# An antibody Fv against the cell division protein FtsK

Target, FtsK from Bacillaceae (possibly a single domain): MSDQYLSDEIAEKHYEEAKEFVIAMQAASVSMMQRRFRIGYMSAAKIIDCLEENGIIGPYEGSKPRKILIQK

Starting Fv: VH: QVQLVQSGGEVKKPGASVKVSCKASGYTLTGFNISWVRQAPGQGLEWMGWIAPNKGTTKYAQKVQGRVSMTIDTHTSTANMELRSLRSDDTAVYYCAKMEIYFRSGGRAVSIDVWGQGTTVTVSS VL: DVVMTQSPLSLPVTLGQPASISCRSSQSLDYGSGPPYLSWFQQRPGQSPRRLIYKVSKRDSGVPDRFSGSGSGTDFTLKISRVEAEDVGVYYCMQSQSGRPTFGGGTKVEIK

The predicted pose of the binder on its target:
Amino acid sequence: MSDQYLSDEIAEKHYEEAKEFVIAMQAASVSMMQRRFRIGYMSAAKIIDCLEENGIIGPYEGSKPRKILIQK
Amino acid sequence: QVQLVQSGGEVKKPGASVKVSCKASGYTLTGFNISWVRQAPGQGLEWMGWIAPNKGTTKYAQKVQGRVSMTIDTHTSTANMELRSLRSDDTAVYYCAKMEIYFRSGGRAVSIDVWGQGTTVTVSS
Amino acid sequence: DVVMTQSPLSLPVTLGQPASISCRSSQSLDYGSGPPYLSWFQQRPGQSPRRLIYKVSKRDSGVPDRFSGSGSGTDFTLKISRVEAEDVGVYYCMQSQSGRPTFGGGTKVEIK
């Protein structure tokens, strides 16, 4: 099954632009990534996961927005 | 931009432990991943491991697996690398370096960019 | 682990002349989309390493355009179009594609 490799590739392709977008907007969510880049849920979730792992955004906070840890 | 400032050099005896610290400063002081690389005298660069504290992941080079611990205190923006059971061939300059993690074809790739100034550790009897 | 092999080990160069450094990986770095995570670092005498090139051919900020990277598969090259005195030092390639970075053995560039 190649869906995980495809979603990895899509996430990788958009990561740097997504990082810039999140820092500029001071907001981050899976739906924002889906809308901004016209990508599926898995790729968008992976972008968010990478942003969190790299310390760009904070952890999932349920109904609260994610904190943006890098100031513009 | 980001600067990494490391602790001072140390002289240790075989069997002892050493802890090297690496403090990050700059406009972005929250959350960072650190890779540790060492360089024996007159030798090349040898990767030792990395730590990504936000997901609590570490990865260590096989050669030092079991003897090394890497931690990051995000409150103080300080990374620590502890190497235990020191041997004379652990004599080296130890570098911390800033790292980012990416998805790549079902796995993880990393990028290493900014390096600290290095910490000389000498292991001699 | 992926073994990275550099050549030559020592590269004496006349000022103003080109230099070329080779880096070969023990297995292909071509998988997924986009360029491999293959970087080049410069270590001047007495200094810590400095990144010059990442993702095969992308120059880092502040790196002069006389430095260029190229390659694919198992074969990668760093070129300096015209060597200057400040280019003296040891150059390392690094692959970081598998999450376990490995470095080449280094190439010492010196002015003859």

The site is largely helical and acidic. One stretch of the target presents Asp8, Glu9, Glu12, Tyr15, Glu16 and Lys19; another runs from Asp49 to Asn54, with loop residues Gly55 and Ile70 nearby. In the starting design, CDR-H3 spans both stretches, CDR-L1 meets the first, and CDR-H1 and CDR-H2 lie around the second.

All structures and binding effects described here come from computation rather than measurement. Residues are numbered sequentially along each chain, and binder residues are labelled VH or VL.

## CDR-H1, CDR-L1 and CDR-H2 around the site

Under the VH Gly31Asp variant, interaction with the target is predicted to be strongly disfavoured. The CDR-H1 glycine only grazes target Asn54 and Gly55, and with aspartate the complex cannot be placed reliably. An added carboxylate may suit this acidic target poorly, but there are no dependable contacts to confirm that. The starting Fv remains the working design.

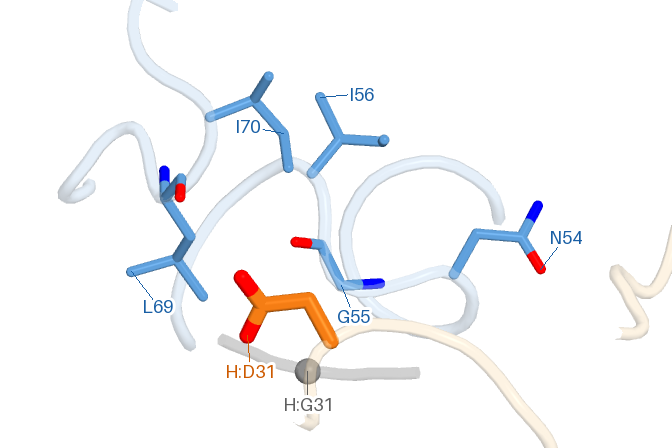
VH Gly31Asp, laid onto the earlier design's pose near target Asn54, Gly55 and Ile70, with the old residue gray, the new one orange and the target blue. Throughout, dashed lines are the polar contacts of just the one model drawn; the text goes by what most predictions agree on, which may be fewer bonds.

VL Gly34Leu/Ser98Thr yields a binder expected to grip the target more firmly than the working design. In CDR-L1, leucine lies against target Asp8 and Glu9, where glycine has no lasting contact; VL position 98 stays out of contact. The pose also shifts: VH Glu100 gains hydrogen bonds to target Tyr15 and Asn54, while losses include the salt bridge from VH Lys55 to target Asp49. The leucine's added surface plausibly helps, but neither substitution is isolated. Both are carried forward.

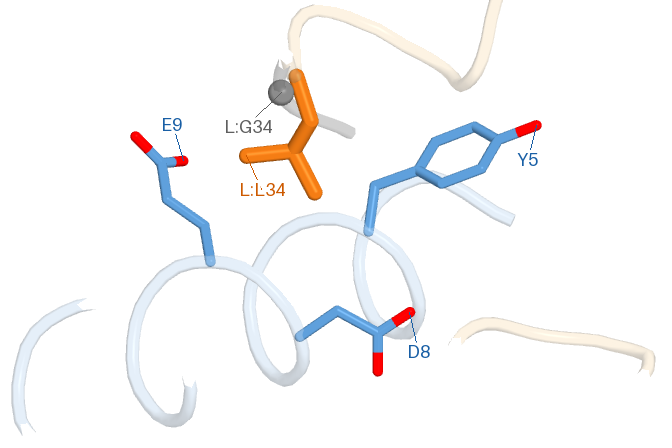
VL Gly34Leu beside target Tyr5, Asp8 and Glu9, with the old binder laid onto the new pose.

As a result of VH Pro53Val, predicted affinity increases. Unlike the proline, this CDR-H2 valine brushes target Glu53, Asn54 and Gly55. Its neighbour, VH Asn54, gains packing and a hydrogen bond with target Glu53, suggesting that removing the proline ring lets the loop settle more closely. Valine is kept.

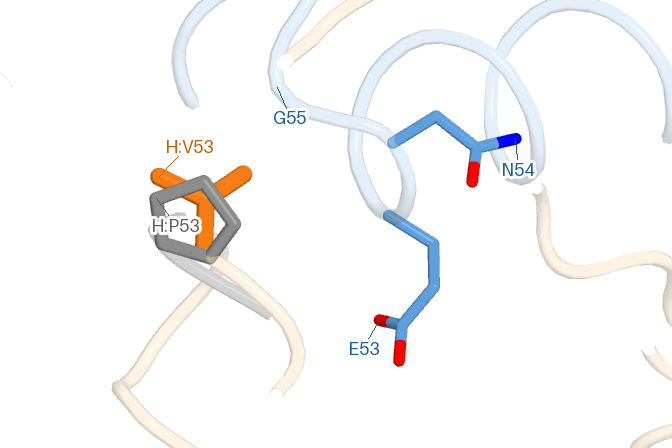
VH Pro53Val beside target Glu53, Asn54 and Gly55.

## CDR-L1 opposite target Glu12

Variant VL Tyr37Arg leads to a predicted affinity gain. Tyrosine rests against target Glu12 and hydrogen-bonds to it; arginine forms a salt bridge instead, probably a better match for the carboxylate. Hydrogen bonds also appear from VH Ser105 to target Asp8 and from the VL Ser33 backbone to target Glu9, although VH Glu100 lets go of target Tyr15. Arginine joins the working design.

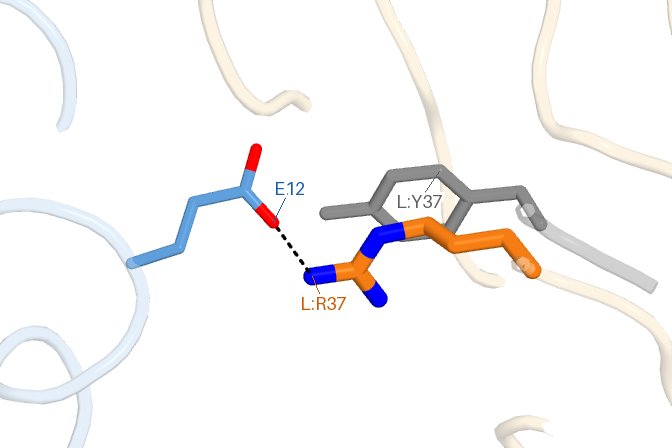
VL Tyr37Arg opposite target Glu12.

Carrying VL Arg37Thr, the binder is predicted to bind worse than the working design. Short, neutral threonine loses contact with target Glu12. VL Lys55 takes up a salt bridge to that glutamate, apparently without making up for the arginine and for some lost CDR-H3 packing. Arginine stays.

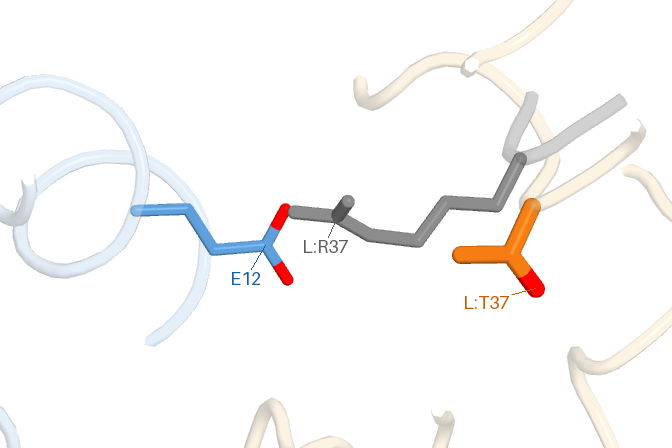
VL Arg37Thr opposite target Glu12.

With VH Gly31Asp and VL Tyr31His/Leu34Met together, the modelled interaction is disfavoured. VL His31 retains the tyrosine's packing on target Tyr5 and hydrogen bond to Asp8, but not its packing on Asp8. VL Met34 covers target Asp8 as well as Glu9 and Glu12, while VH Ser105 loses a hydrogen bond to that aspartate. VH Asp31 makes only glancing contacts. Its earlier result makes it a suspect, though the effects cannot be separated. None is kept.

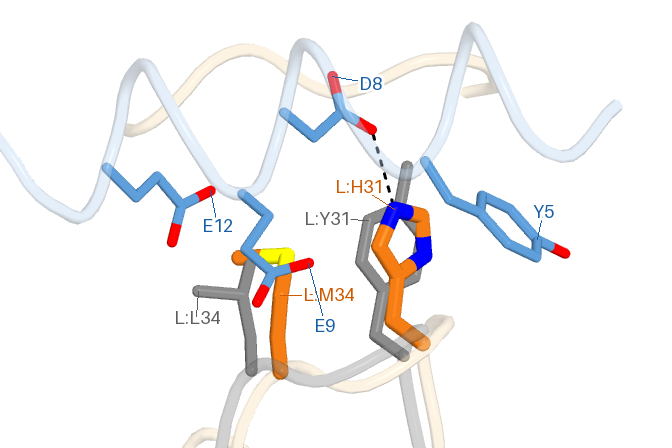
VL Tyr31His/Leu34Met with target Tyr5, Asp8, Glu9 and Glu12.

## The edges near target Ile70 and Tyr5

VH Thr30Leu gives a binder predicted to grip about as firmly as the working design. Threonine skims target Gly55 and Ile70, and leucine adds only a faint touch on Leu69. The larger side chain probably buries too little surface to matter, and threonine remains.

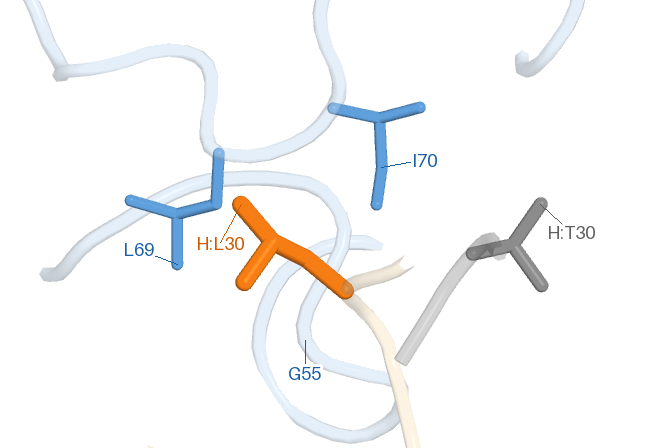
VH Thr30Leu near target Gly55, Leu69 and Ile70, with the old binder laid onto the new pose.

As a result of VH Ser105Pro and VL Asp30Val/Gly99Asp, computed affinity increases. In CDR-H3, proline trades the serine's hydrogen bonds to target Asp8 for packing against Tyr5 and Asp8. Neither VL position contacts the target steadily, before or after, yet CDR-L1 adjusts: VL Tyr31 gives up contacts with target Tyr5 and Asp8 to engage Glu9, and VL Leu34 reaches target Lys13. Proline may stiffen its loop usefully, but the credit belongs to the set, and all three are carried forward.

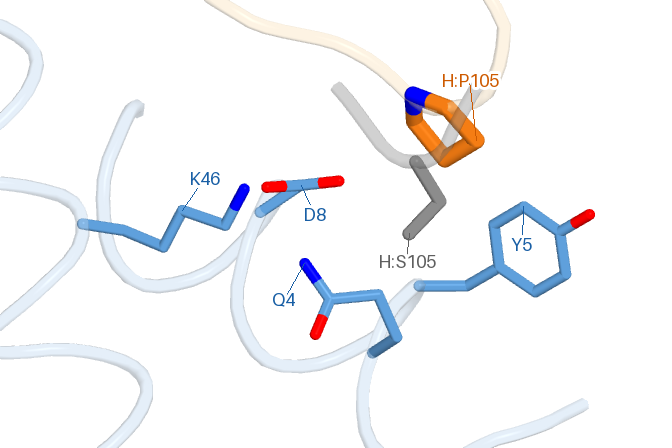
VH Ser105Pro with target Gln4, Tyr5, Asp8 and Lys46.

Variant VH Phe32Tyr comes out at roughly equal predicted affinity. The CDR-H1 phenylalanine has no stable target contact, and tyrosine just reaches target Asn54 without a hydrogen bond. The added hydroxyl seems to offer little and is not adopted.

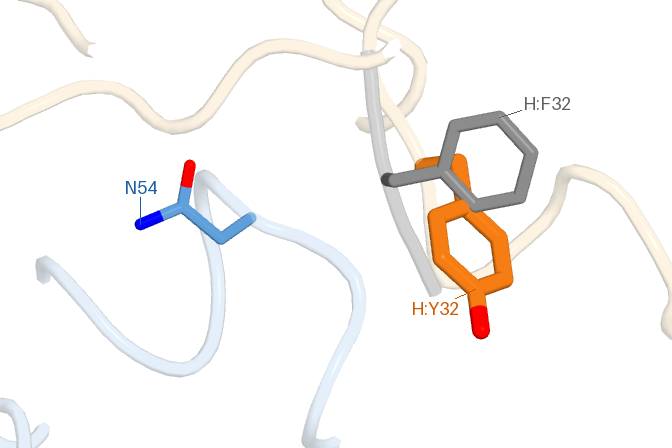
VH Phe32Tyr near target Asn54.

## CDR-H3 and neighbouring loops along the helices

Carrying VH Tyr27Leu and VL Leu34Lys, the binder is expected to bind far worse than the working design. VH position 27 stays off the target. Lysine forfeits the leucine's packing on target Glu9, Glu12 and Lys13 and finds no partner despite the nearby acids. The salt bridge from VH Arg104 to target Glu12 also disappears. These losses, an indirect effect on CDR-H1, or both could be responsible. Neither substitution is kept.

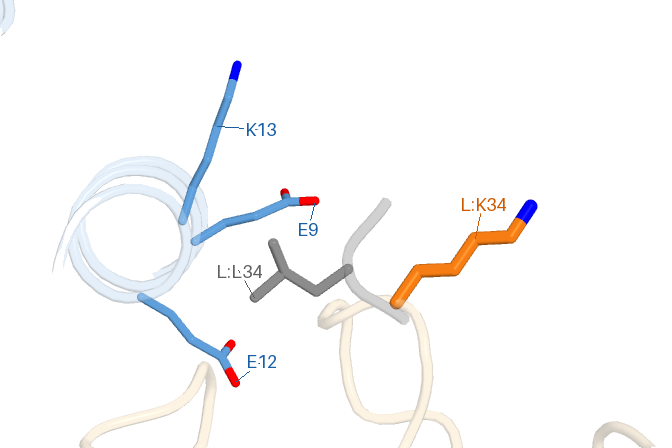
VL Leu34Lys with target Glu9, Glu12 and Lys13.

Under VH Tyr27Leu/Tyr102Leu with VL Leu34Ile, the predicted interaction is strongly disfavoured. VH Tyr102 lies against target Glu12 and Tyr15 and hydrogen-bonds to Glu16; leucine, lacking ring and hydroxyl, does none of this. VH Phe103 leaves target Asp49 for the vacated area, while VL Ile34 still packs, on target Asp8, Glu9 and Glu12. Losing VH Tyr102 is a plausible cause, but VH Leu27, though again out of contact, is common to this large drop and the previous one. The set is discarded.

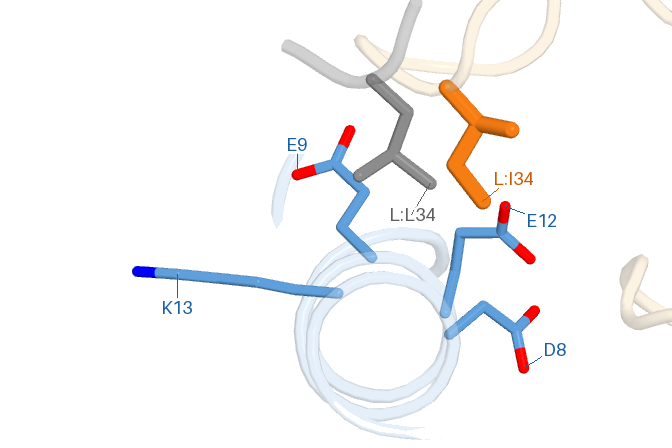
VL Leu34Ile with target Asp8, Glu9, Glu12 and Lys13.

VH Phe103Leu yields a binder modelled to hold the target about as firmly as the working design. Leucine covers the same target residues, Asp49, Cys50 and Glu53, suggesting that hydrophobic bulk suffices here without an aromatic ring. Phenylalanine is retained.

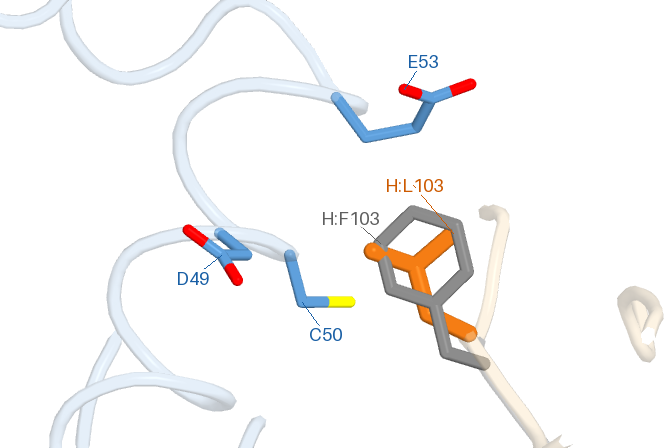
VH Phe103Leu against target Asp49, Cys50 and Glu53.

Following VH Ile101Met/Arg108Glu and VL Gly32Ala, predicted affinity decreases. Methionine preserves the backbone hydrogen bond to target Asn54 but loses the isoleucine's packing on Glu53. VH Glu108 lacks the arginine's light contact with that same glutamate, and VH Asn54 loses its hydrogen bond to it. VL Ala32 sits more closely on target Glu9 than glycine does. Looser packing and charge repulsion around target Glu53 may both contribute. The working design is unchanged.

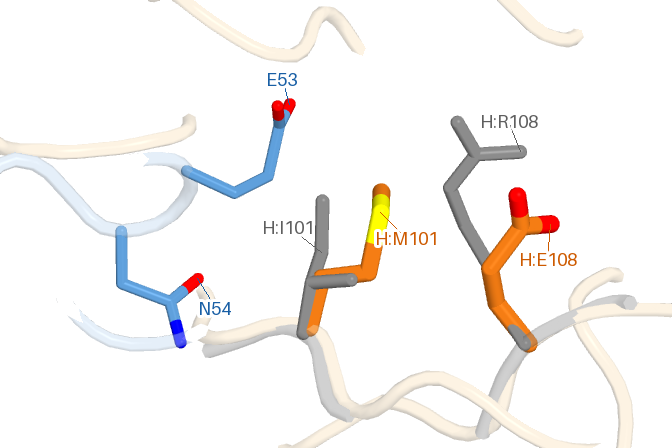
VH Ile101Met/Arg108Glu near target Glu53 and Asn54.

The variant combining VH Gly31Leu/Glu100Ser and VL Gly32Ala gives approximate parity in predicted affinity. VH Glu100 forms a salt bridge with target Lys19 and a hydrogen bond with Tyr15, but sits close to the like-charged Glu16; serine merely grazes target Asn54. Relief of repulsion may offset the lost bonds. The other changes could also figure in the balance: VH Leu31 has no steady contact, and VL Ala32 again rests on target Glu9. None is adopted.

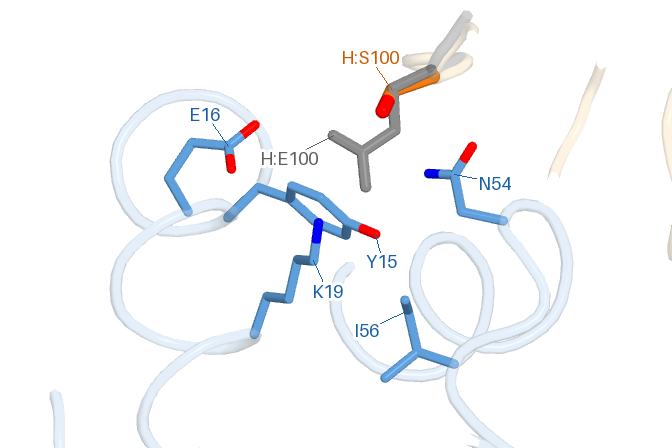
VH Glu100Ser with target Tyr15, Glu16, Lys19 and Asn54.

Carrying VL Lys55Ile, the binder is predicted to bind much like the working design. Neither side chain at this CDR-L2 position engages the target consistently, which probably explains why the charge can go. Lysine stays.

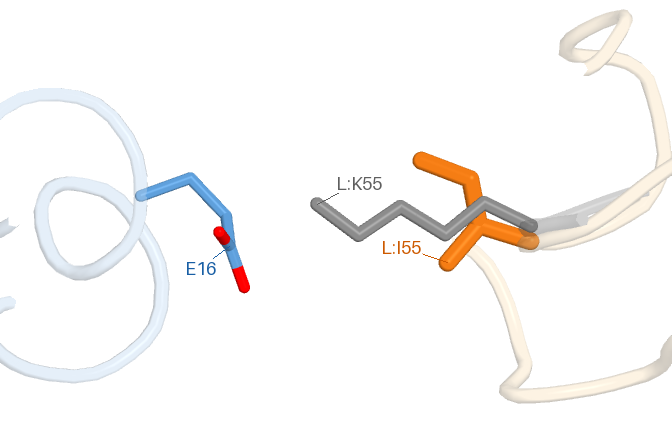
VL Lys55Ile with target Glu16.

Under the VH Arg104His variant, interaction is expected to be strongly disfavoured. Arginine forms a salt bridge with target Glu12, whereas the shorter, mostly neutral histidine only brushes Asp8. VH Tyr102 also loses its packing on target Glu12, and VL Tyr31 its hold on target Glu9. The arginine appears both to pair a charge and to support neighbouring contacts, and it remains.

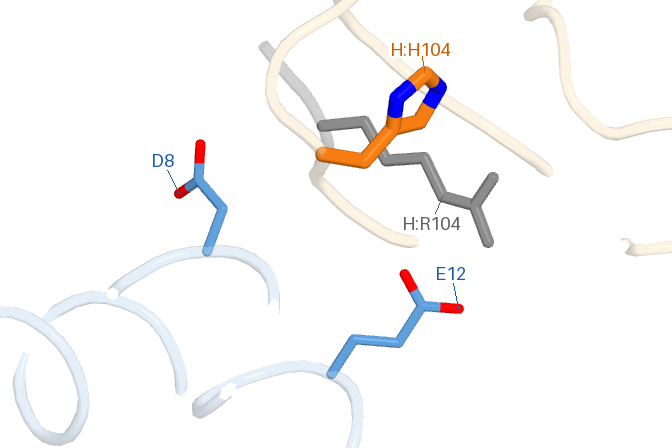
VH Arg104His with target Asp8 and Glu12.

## CDR-H2 opposite target Glu52 and Glu53

VH Asn54Asp yields a binder predicted to grip far less firmly than the working design. Asparagine packs against target Glu52 and Glu53 and hydrogen-bonds to the latter. Aspartate keeps the packing, but loses the hydrogen bond and places a negative charge beside target Glu52. With shape almost unchanged, repulsion is the likely cause. Asparagine is retained.

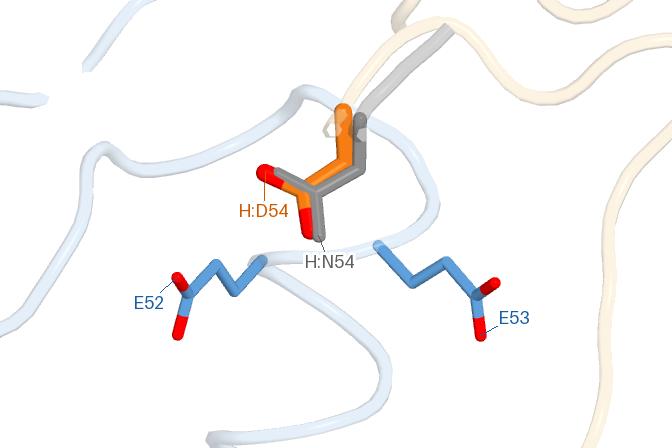
VH Asn54Asp opposite target Glu52 and Glu53.

After VH Asn54Met, computed affinity holds about level. Methionine also lacks the hydrogen bond, but lies against target Glu52, Glu53 and Gly55. Its wider packing may compensate, and the comparison points to charge as the aspartate's main liability. The working design stands.

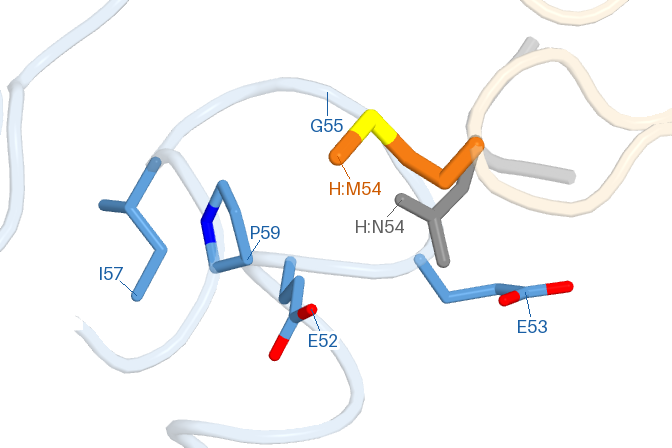
VH Asn54Met with target Glu52, Glu53, Gly55, Ile57 and Pro59.

## The interface as a whole

The best design carries VH Pro53Val/Ser105Pro and VL Asp30Val/Gly34Leu/Tyr37Arg/Ser98Thr/Gly99Asp. It is predicted to bind far better than the starting Fv, and its interface is modelled with confidence.

Final Fv: VH: QVQLVQSGGEVKKPGASVKVSCKASGYTLTGFNISWVRQAPGQGLEWMGWIAVNKGTTKYAQKVQGRVSMTIDTHTSTANMELRSLRSDDTAVYYCAKMEIYFRPGGRAVSIDVWGQGTTVTVSS VL: DVVMTQSPLSLPVTLGQPASISCRSSQSLVYGSLPPRLSWFQQRPGQSPRRLIYKVSKRDSGVPDRFSGSGSGTDFTLKISRVEAEDVGVYYCMQSQTDRPTFGGGTKVEIK

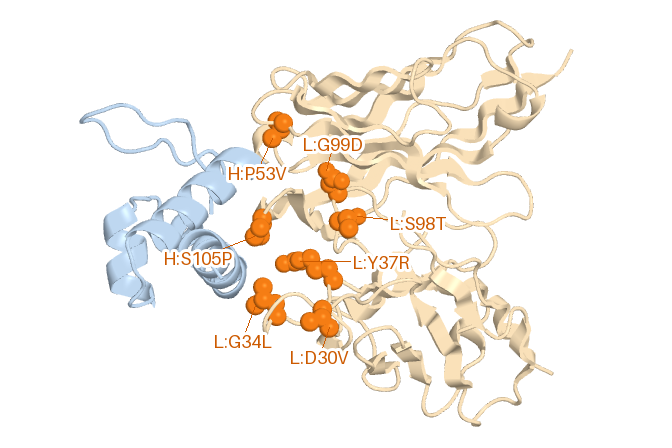
The final complex, with the target pale blue, the binder pale orange and side chains that differ from the start as orange spheres.

The predictions most clearly favour long, positive side chains at target Glu12, supplied by VH Arg104 and VL Arg37. Placement seems to matter more than overall charge: VL Lys55 is dispensable, and lysine at VL position 34 finds no partner.

Along the same helix, the favoured design packs VL Leu34, VH Tyr102 and VH Pro105 against the target, with the tyrosine also hydrogen-bonding to target Glu16. Each of these positions is changed only in combination, so its individual worth is less certain. On the other helical stretch, the predictions favour valine over proline at VH 53, a neutral side chain such as asparagine or methionine at VH 54, and a hydrophobic one such as phenylalanine or leucine at VH 103. VH Ile101 adds packing and a backbone hydrogen bond there.

Extra bulk at the peripheral VH positions 30 and 32 brings no predicted benefit. The changes to avoid are those that remove either arginine from target Glu12, strip packing from the helices, or put aspartate at VH 31 or VH 54, close to an already acidic surface.